# An antibody Fv against a Fido domain-containing protein

The target is a Fido domain-containing protein from Candidatus Aenigmatarchaeota archaeon.

Target sequence: MNSEYIISKDQIKWINRKYGGGLRSDAEIESALHLGKGKSAFRKIAYLWRAILVGHPFTDGNKRTALITALTMLKACKIKTGKKVNENLVSGIRKIAGENVTNVNRIERLIRYAVTGD

Starting Fv, with each chain numbered sequentially: VH: QVQLQESGPGLVKPSETLSLTCTVSGFSISNYYWSWIRQPPGKGLEWIGYISYSGNTNFHSPLKSRVTISVDTSKNQFSLKLSSVTAADTAVYYCAKGGDADDLLRNVARGFDYWGQGTLVTVSS VL: DIQMTQSPSSLSASVGDRVTITCRASENIIGLLAWYQQKQGKAPKLLLYAFGNLEDGVPSRFSGSGSGTDYTLTISSLQPEDFATYFCQHVPGGSQTFGQGTKLEIK

Co-folded model of the target and the binder:
């Protein structure tokens, strides 16, 4: 498994198209992918979640795109997910979007908690 | 304990309306999509449609003109009406729980996790 | 509209066999696919949901794989209780997206 490039900008944009969105700008997604190089899976997801959930690169479907992006990356890293993990990820997404959480450390902690349950 | 239970007449005459109710226990009917699925004897599954708590619906296109799905939150129930039935509508009818209907985010990764036992409805003279 | 095409339509196998059932989507569905088991006379039971996640209470001999348009359900060592019909479904939303089914029979 190659943890450095587990999702591309084009794959994220393609995910969003399934939920009816249009692209405003992919600049923040590109920056998030760069910042995530050499980081853990949780940190990579955290940068992307900030870009998608707060940066709003899409006209619609930002939350759904963020969820599917995370699940795709966790699957690629062979990190177990399931009903509880998925529900906790959704709760984290709603908190980040609703409170405009920009602190990447806090976003990463929400993701780690969602996956580990601790 | 979570249960879904279909109820309604097992025999319906051609041209009449098939009417079924699903009673949900162990979950509030709020916050989920609720679907009707049918299975003609010896055949595959056919999704009929869903309703959300808030009344949003979507239906399988070939059936859309004949289908009504409604929800009664006070009774924790949802219902199917299928009008102008023919022998082709003979099937086992299932109700099923989908993902969170008022939060499309939770729907994107789930299938139908709870099903009723099913009830056979025969359309016959 | 996304069409789901299963193969084979039926399959004979013996207890202990490794069994695979395939499902092809008419377009890329990015792992958003569920698998169901239906025993004769009973309601379908969810086995796997999106990204090959195993539903609680489902034995670990069941697994899902695939990407893009091509997906596979695998039973690593067939048990007597696994003889059933299997369906795939594109998630979310279930609309006209069930496969036709694969009947798994005892050899």
């Amino acid at each position: 498994m190659n943890s450095e490039y587990i999702i591309s900008k084009d794959q994220i944009k393609w995910i969003n198209r399934k939920y009816g969105g249009g692209l405003r700008s992919d600049a923040e997604i590109e920056s998030a992918l760069h910042l995530g190089k050499g980081k853990s899976a949780f940190r990579k997801i955290a940068y992307l979640w900030r870009a998608i959930l707060v940066g709003h690169p899409f006209t619609d479907g930002n939350k759904r795109t963020a969820l599917i992006t995370a699940l795709t990356m966790l699957k690629a890293c062979k990190i177990k997910t399931g009903k509880k993990v998925n529900e906790n990820l959704v709760s984290g997404i709603r908190k980040i979007a609703g409170e405009n959480v920009t602190n990447v450390n806090r976003i990463e902690r929400l993701i780690r908690y969602a996956v580990t349950g601790d | 304990q979570v249960q879904l239970q279909e109820s309604g007449p097992g025999l319906v005459k051609p041209s009449e309306t098939l009417s079924l109710t699903c009673t949900v226990s162990g979950f509030s009917i709020s916050n989920y999509y609720w679907s009707w699925i049918r299975q003609p004897p010896g055949k595959g599954l056919e999704w009929i449609g869903y309703i959300s708590y808030s009344g949003n619906t979507n239906f399988h296109s070939p059936l859309k003109s004949r289908v009504t799905i409604s929800v009664d939150t006070s009774k924790n129930q949802f219902s199917l009406k299928l009008s102008s039935v023919t022998a082709a509508d003979t099937a086992v009818y299932y109700c099923a729980k989908g993902g969170d209907a008022d939060d499309l985010l939770r729907n994107v990764a789930r299938g139908f996790d709870y099903w009723g036992q099913g009830t056979l409805v025969t359309v016959s003279s | 509209d996304i069409q789901m095409t299963q193969s084979p339509s039926s399959l004979s196998a013996s207890v202990g066999d490794r069994v695979t059932i395939t499902c092809r989507a008419s377009e890329n569905i990015i792992g958003l696919l569920a698998w169901y088991q239906q025993k004769q006379g009973k309601a379908p039971k969810l086995l796997l949901y999106a990204f090959g996640n195993l539903e609680d209470g489902v034995p670990s001999r069941f697994s899902g794989s695939g990407s893009g348009t091509d997906y596979t359900l695998t039973i690593s060592s067939l048990q007597p209780e696994d003889f059933a019909t299997y369906f795939c479904q594109h998630v979310p939303g279930g609309s006209q997206t069930f496969g036709q089914g694969t009947k798994l029979e005892i050899k």

None of these antibodies has been made or assayed, so every structure and every effect on binding is a prediction.

## Light CDR1 and CDR2

The first mutant, light I30F, is predicted to bind more tightly than the starting design. The isoleucine, in CDR1, rests against target W14 and I15. Phenylalanine keeps those neighbours and also reaches target Q11, while light E27 settles against target W14. A broad ring probably covers this helical surface better than a short, branched side chain. The mutant becomes the running best.

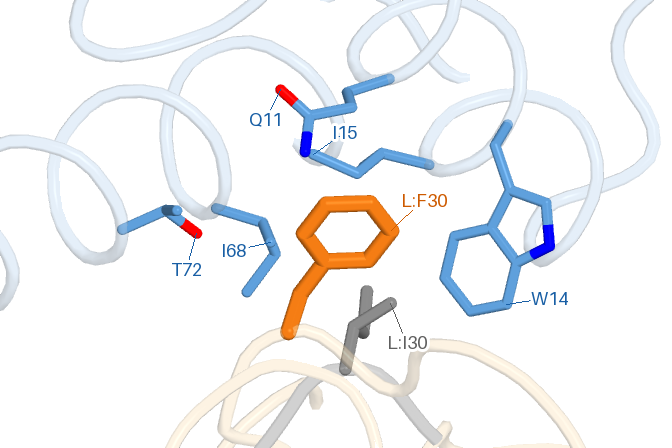
Light I30F near target Q11, W14 and I15, with the old side chain in gray, the new one in orange and target residues in blue. Dashes in these pictures mark polar contacts in a single prediction; the discussion ignores those that don't recur across predictions.

Light L32F is predicted to bind far more weakly than the running best. Leucine sits against target I68, but with phenylalanine the complex cannot be modelled reliably, leaving no new contacts to interpret. The ring may be too bulky for the site. Light L32 stays.

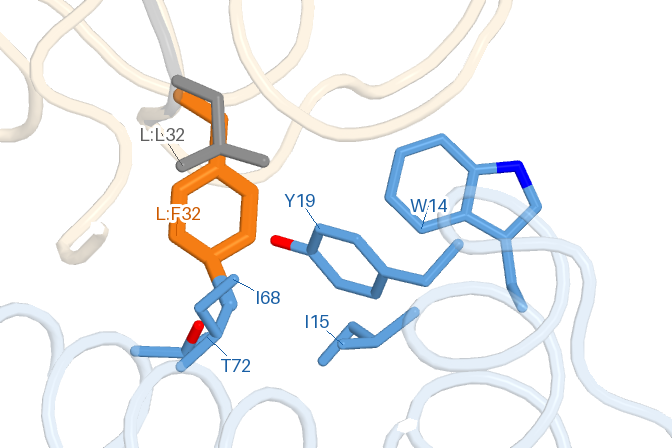
Light L32F with target W14, I15, Y19, I68 and T72.

With light I29P, predicted binding is reduced. Either residue only grazes target W14. Light G94 gains a backbone-to-backbone hydrogen bond with target K18, but light E27 no longer leans on target W14. Proline restricts the backbone, so the cost may come from reshaping the loop. The mutation is dropped.

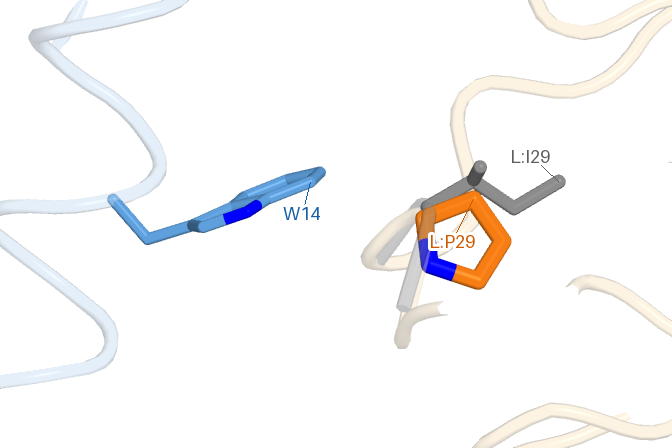
Light I29P beside target W14.

Light F30Y leaves predicted binding essentially unchanged. Tyrosine covers target Q11, W14 and I15 as phenylalanine does, and adds a hydrogen bond to that glutamine. Elsewhere, the light G66 backbone hydrogen-bonds to target K75, and light P92 meets target K18. New hydrogen bonds often merely replace bonds to water, which could explain the lack of benefit. The running best keeps light F30.

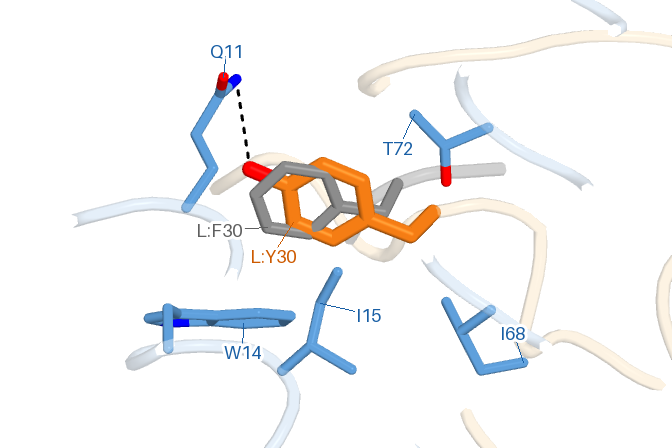
Light F30Y among target Q11, W14 and I15.

Light G31H is expected to be a stronger binder. Glycine has no lasting contact with the target, whereas histidine lies against target K75. The likely gain is that a side chain now uses surface that glycine could not reach, since lysine offers a long hydrocarbon stem as well as a charge. Light H31 joins F30 in the running best.

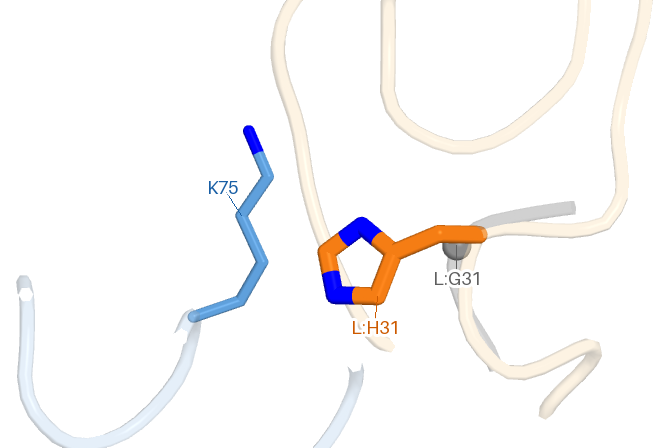
Light G31H next to target K75.

Light F30V is predicted to impair binding. Valine still touches target W14 and I15 but falls short of Q11, much as the original isoleucine does. Light P92 also loses touch with target Y19, although the light F51 backbone gains a hydrogen bond to target K75. The result supports the idea that the ring's reach matters, and phenylalanine is retained.

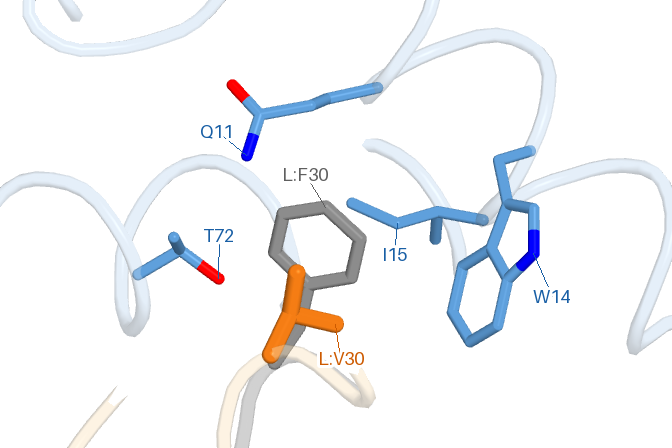
Light F30V with target Q11, W14, I15 and T72.

In CDR2, light N53H is expected to be a weaker binder. Asparagine only brushes target G82, K83 and N86. Histidine presses against target T81 and G82 and hydrogen-bonds to target T81, N86 and the G82 backbone. Meanwhile, heavy L105 loses its contact with target N86. That loss, or the cost of stripping water from polar groups, may outweigh the additions, but the contacts alone do not settle it. Light N53 stays.

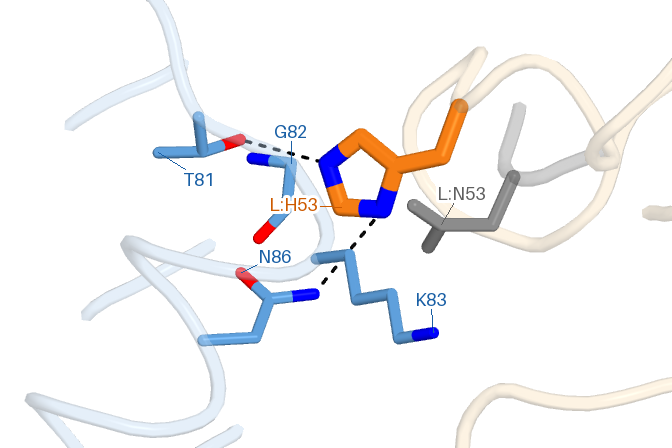
Light N53H near target T81, G82, K83 and N86.

## The light and heavy CDR3 loops

Light P92I is predicted to improve binding. Proline contacts target K18 and Y19, and isoleucine extends that patch to target W14. The backbones of light G93 and F51 gain hydrogen bonds to target Y19 and K75, respectively. On the other hand, light E27 loses a hydrogen bond to target W14, and heavy R110 comes close to the similarly charged target R64. Better nonpolar coverage and a less constrained backbone plausibly outweigh these costs. Light I92 is carried forward.

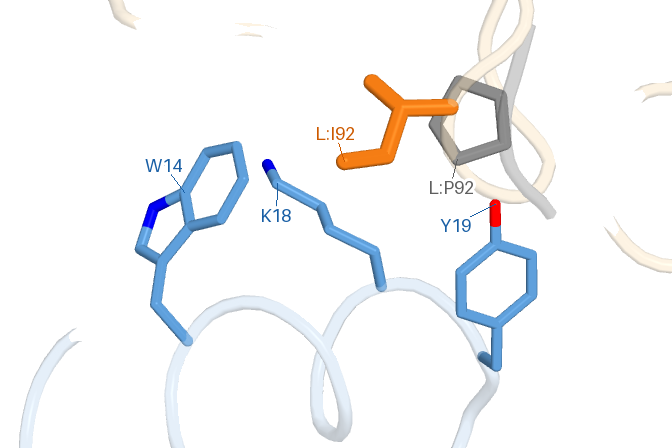
Light P92I alongside target W14, K18 and Y19.

For heavy D103N, predicted binding is about the same. Aspartate makes only glancing contact with target R94, and asparagine has no persistent partner. Removing the negative charge seems to cost little, suggesting that this pairing contributes little to the interface. The running best keeps heavy D103.

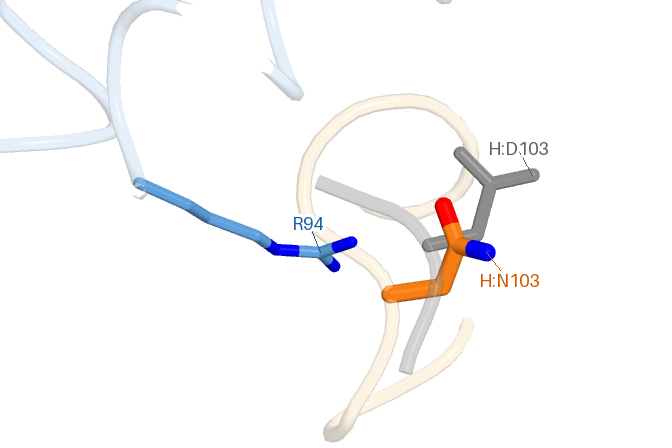
Heavy D103N with target R94.

Heavy A109L is predicted to bind more tightly. Alanine does not consistently reach the target, while leucine meets target L71. Around it, heavy L105 picks up target V90, light F51 trades target I68 for T72, and light E27 regains its hydrogen bond to target W14. The heavy V108 backbone loses a hydrogen bond to target Y19, and heavy R110 is no longer close to target R64. The added hydrophobic contact is the simplest explanation, perhaps helped by reduced charge repulsion. This mutant becomes the running best.

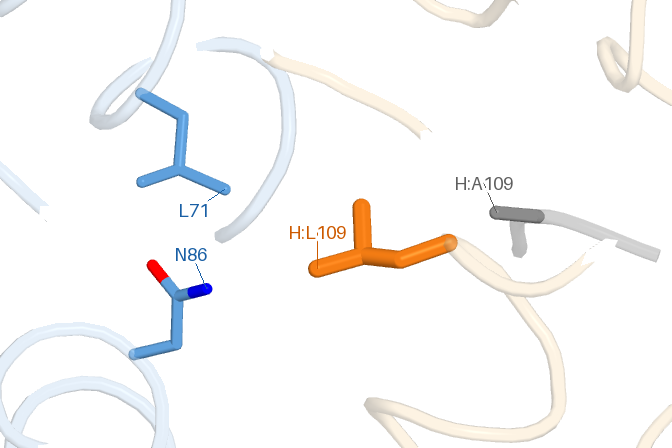
Heavy A109L near target L71 and N86.

## Around target R64 and I68

Light L32F, now made in this newer background, is again expected to be a much weaker binder. This time phenylalanine is modelled against target I68, like the leucine it replaces. Heavy V108 gains contact with target L67, but light I2 and E27 come away from target W14, and the light G93 backbone loses its hydrogen bond to target Y19. The larger ring appears to keep its own partner at its neighbours' expense. Leucine remains.

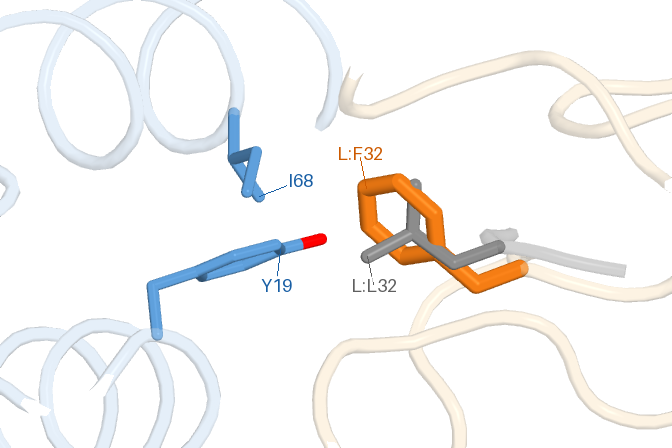
Light L32F beside target Y19 and I68.

Heavy L104P makes no appreciable difference to predicted binding. Leucine touches target K63, R64, L67 and V90, of which proline keeps only R64, while the light F51 backbone gains a hydrogen bond to target K75. The contacts do not readily explain why the smaller footprint is tolerated. Heavy L104 stays in the running best.

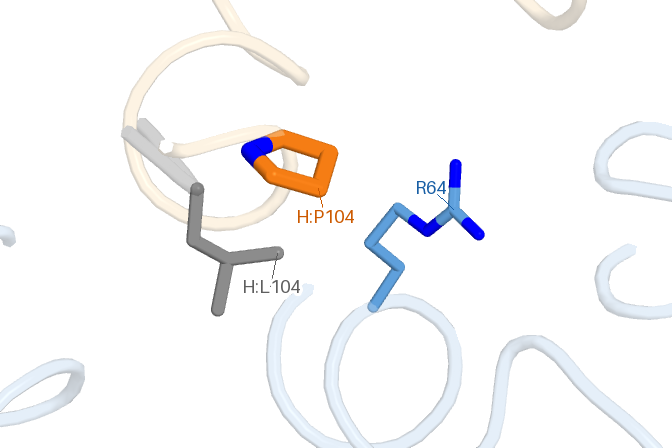
Heavy L104P near target R64, with the old binder superimposed on the new pose.

## Around target W14

The reversion light I92P is predicted to impair binding. Isoleucine spans target W14, K18 and Y19, whereas proline now has no stable contact, and the light G93 backbone hydrogen bond to target Y19 disappears. Heavy L105 gains target I93, and light F51 gains target I68 and a backbone hydrogen bond to target K75, apparently without compensating. This agrees with the forward mutation, and light I92 is kept.

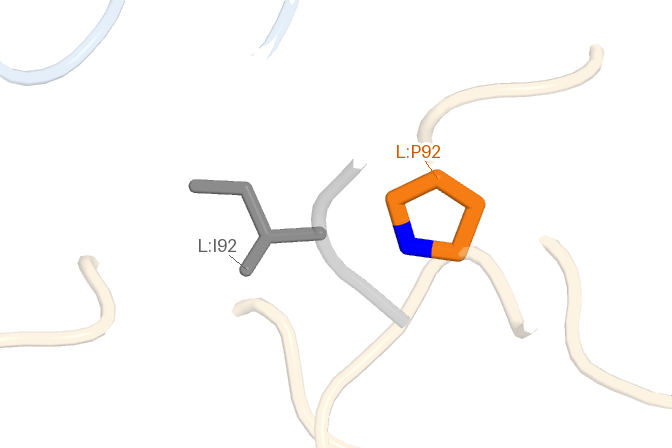
Light I92P, with the old binder superimposed on the new pose and no target residue near enough to draw.

With the reversion light F30I, predicted binding is greatly reduced. Isoleucine holds on to target W14 and I15 but loses Q11. Light I2 also parts from target W14, and light I92 and G93 lose their respective packing and hydrogen bond with target Y19, though light E27 gains a salt bridge to target K18. In this background the ring may help seat the surrounding light chain, so light F30 stays.

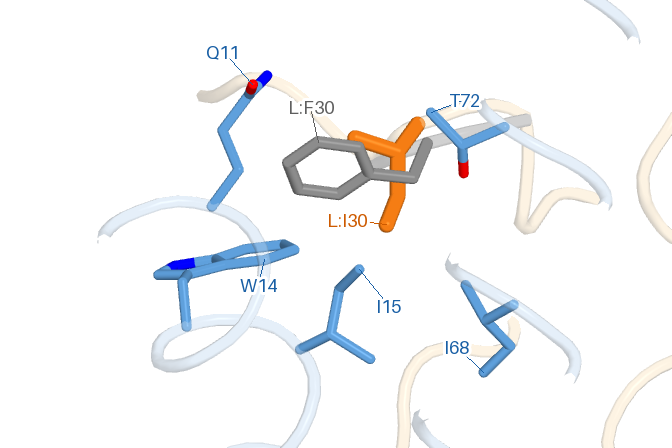
Light F30I among target Q11, W14, I15, I68 and T72.

## The whole interface

The best design overall combines light I30F/G31H/P92I with heavy A109L. It is predicted to bind far more tightly than the starting Fv, and its interface is modelled with confidence.

Final sequence: VH: QVQLQESGPGLVKPSETLSLTCTVSGFSISNYYWSWIRQPPGKGLEWIGYISYSGNTNFHSPLKSRVTISVDTSKNQFSLKLSSVTAADTAVYYCAKGGDADDLLRNVLRGFDYWGQGTLVTVSS VL: DIQMTQSPSSLSASVGDRVTITCRASENIFHLLAWYQQKQGKAPKLLLYAFGNLEDGVPSRFSGSGSGTDYTLTISSLQPEDFATYFCQHVIGGSQTFGQGTKLEIK

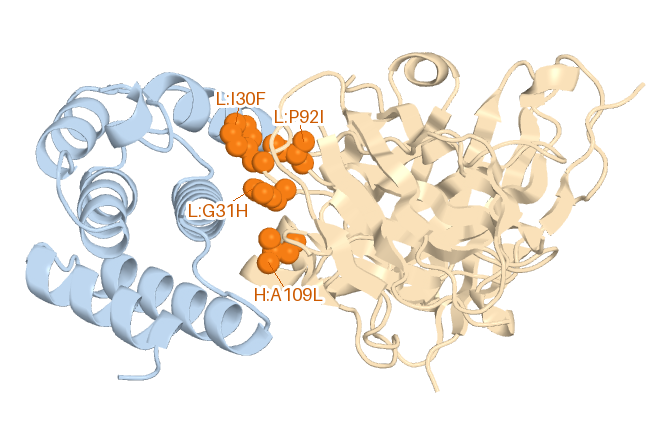
The final complex, with the target in pale blue, the binder in pale orange and the side chains that differ from the start as orange spheres.

The predictions favor well-fitted, mostly nonpolar side chains laid along the target's helices. Light 30 does best with an aromatic ring, phenylalanine or tyrosine, across target Q11, W14 and I15. Isoleucine suits light 92, against target W14, K18 and Y19, and histidine suits light 31, against target K75. Leucine is favored at light 32 and heavy 109, facing target I68 and L71. Heavy L104, L105 and V108 and light F51 extend the nonpolar surface, although heavy 104 tolerates proline, and light D56 adds a salt bridge to target K83.

The predictions argue against valine or isoleucine at light 30, phenylalanine at light 32, proline at light 29 or 92, and histidine at light 53. Extra hydrogen bonds alone do not reliably improve predicted binding. The favored mutations reach additional target surface while leaving the light chain seated around target W14 and Y19.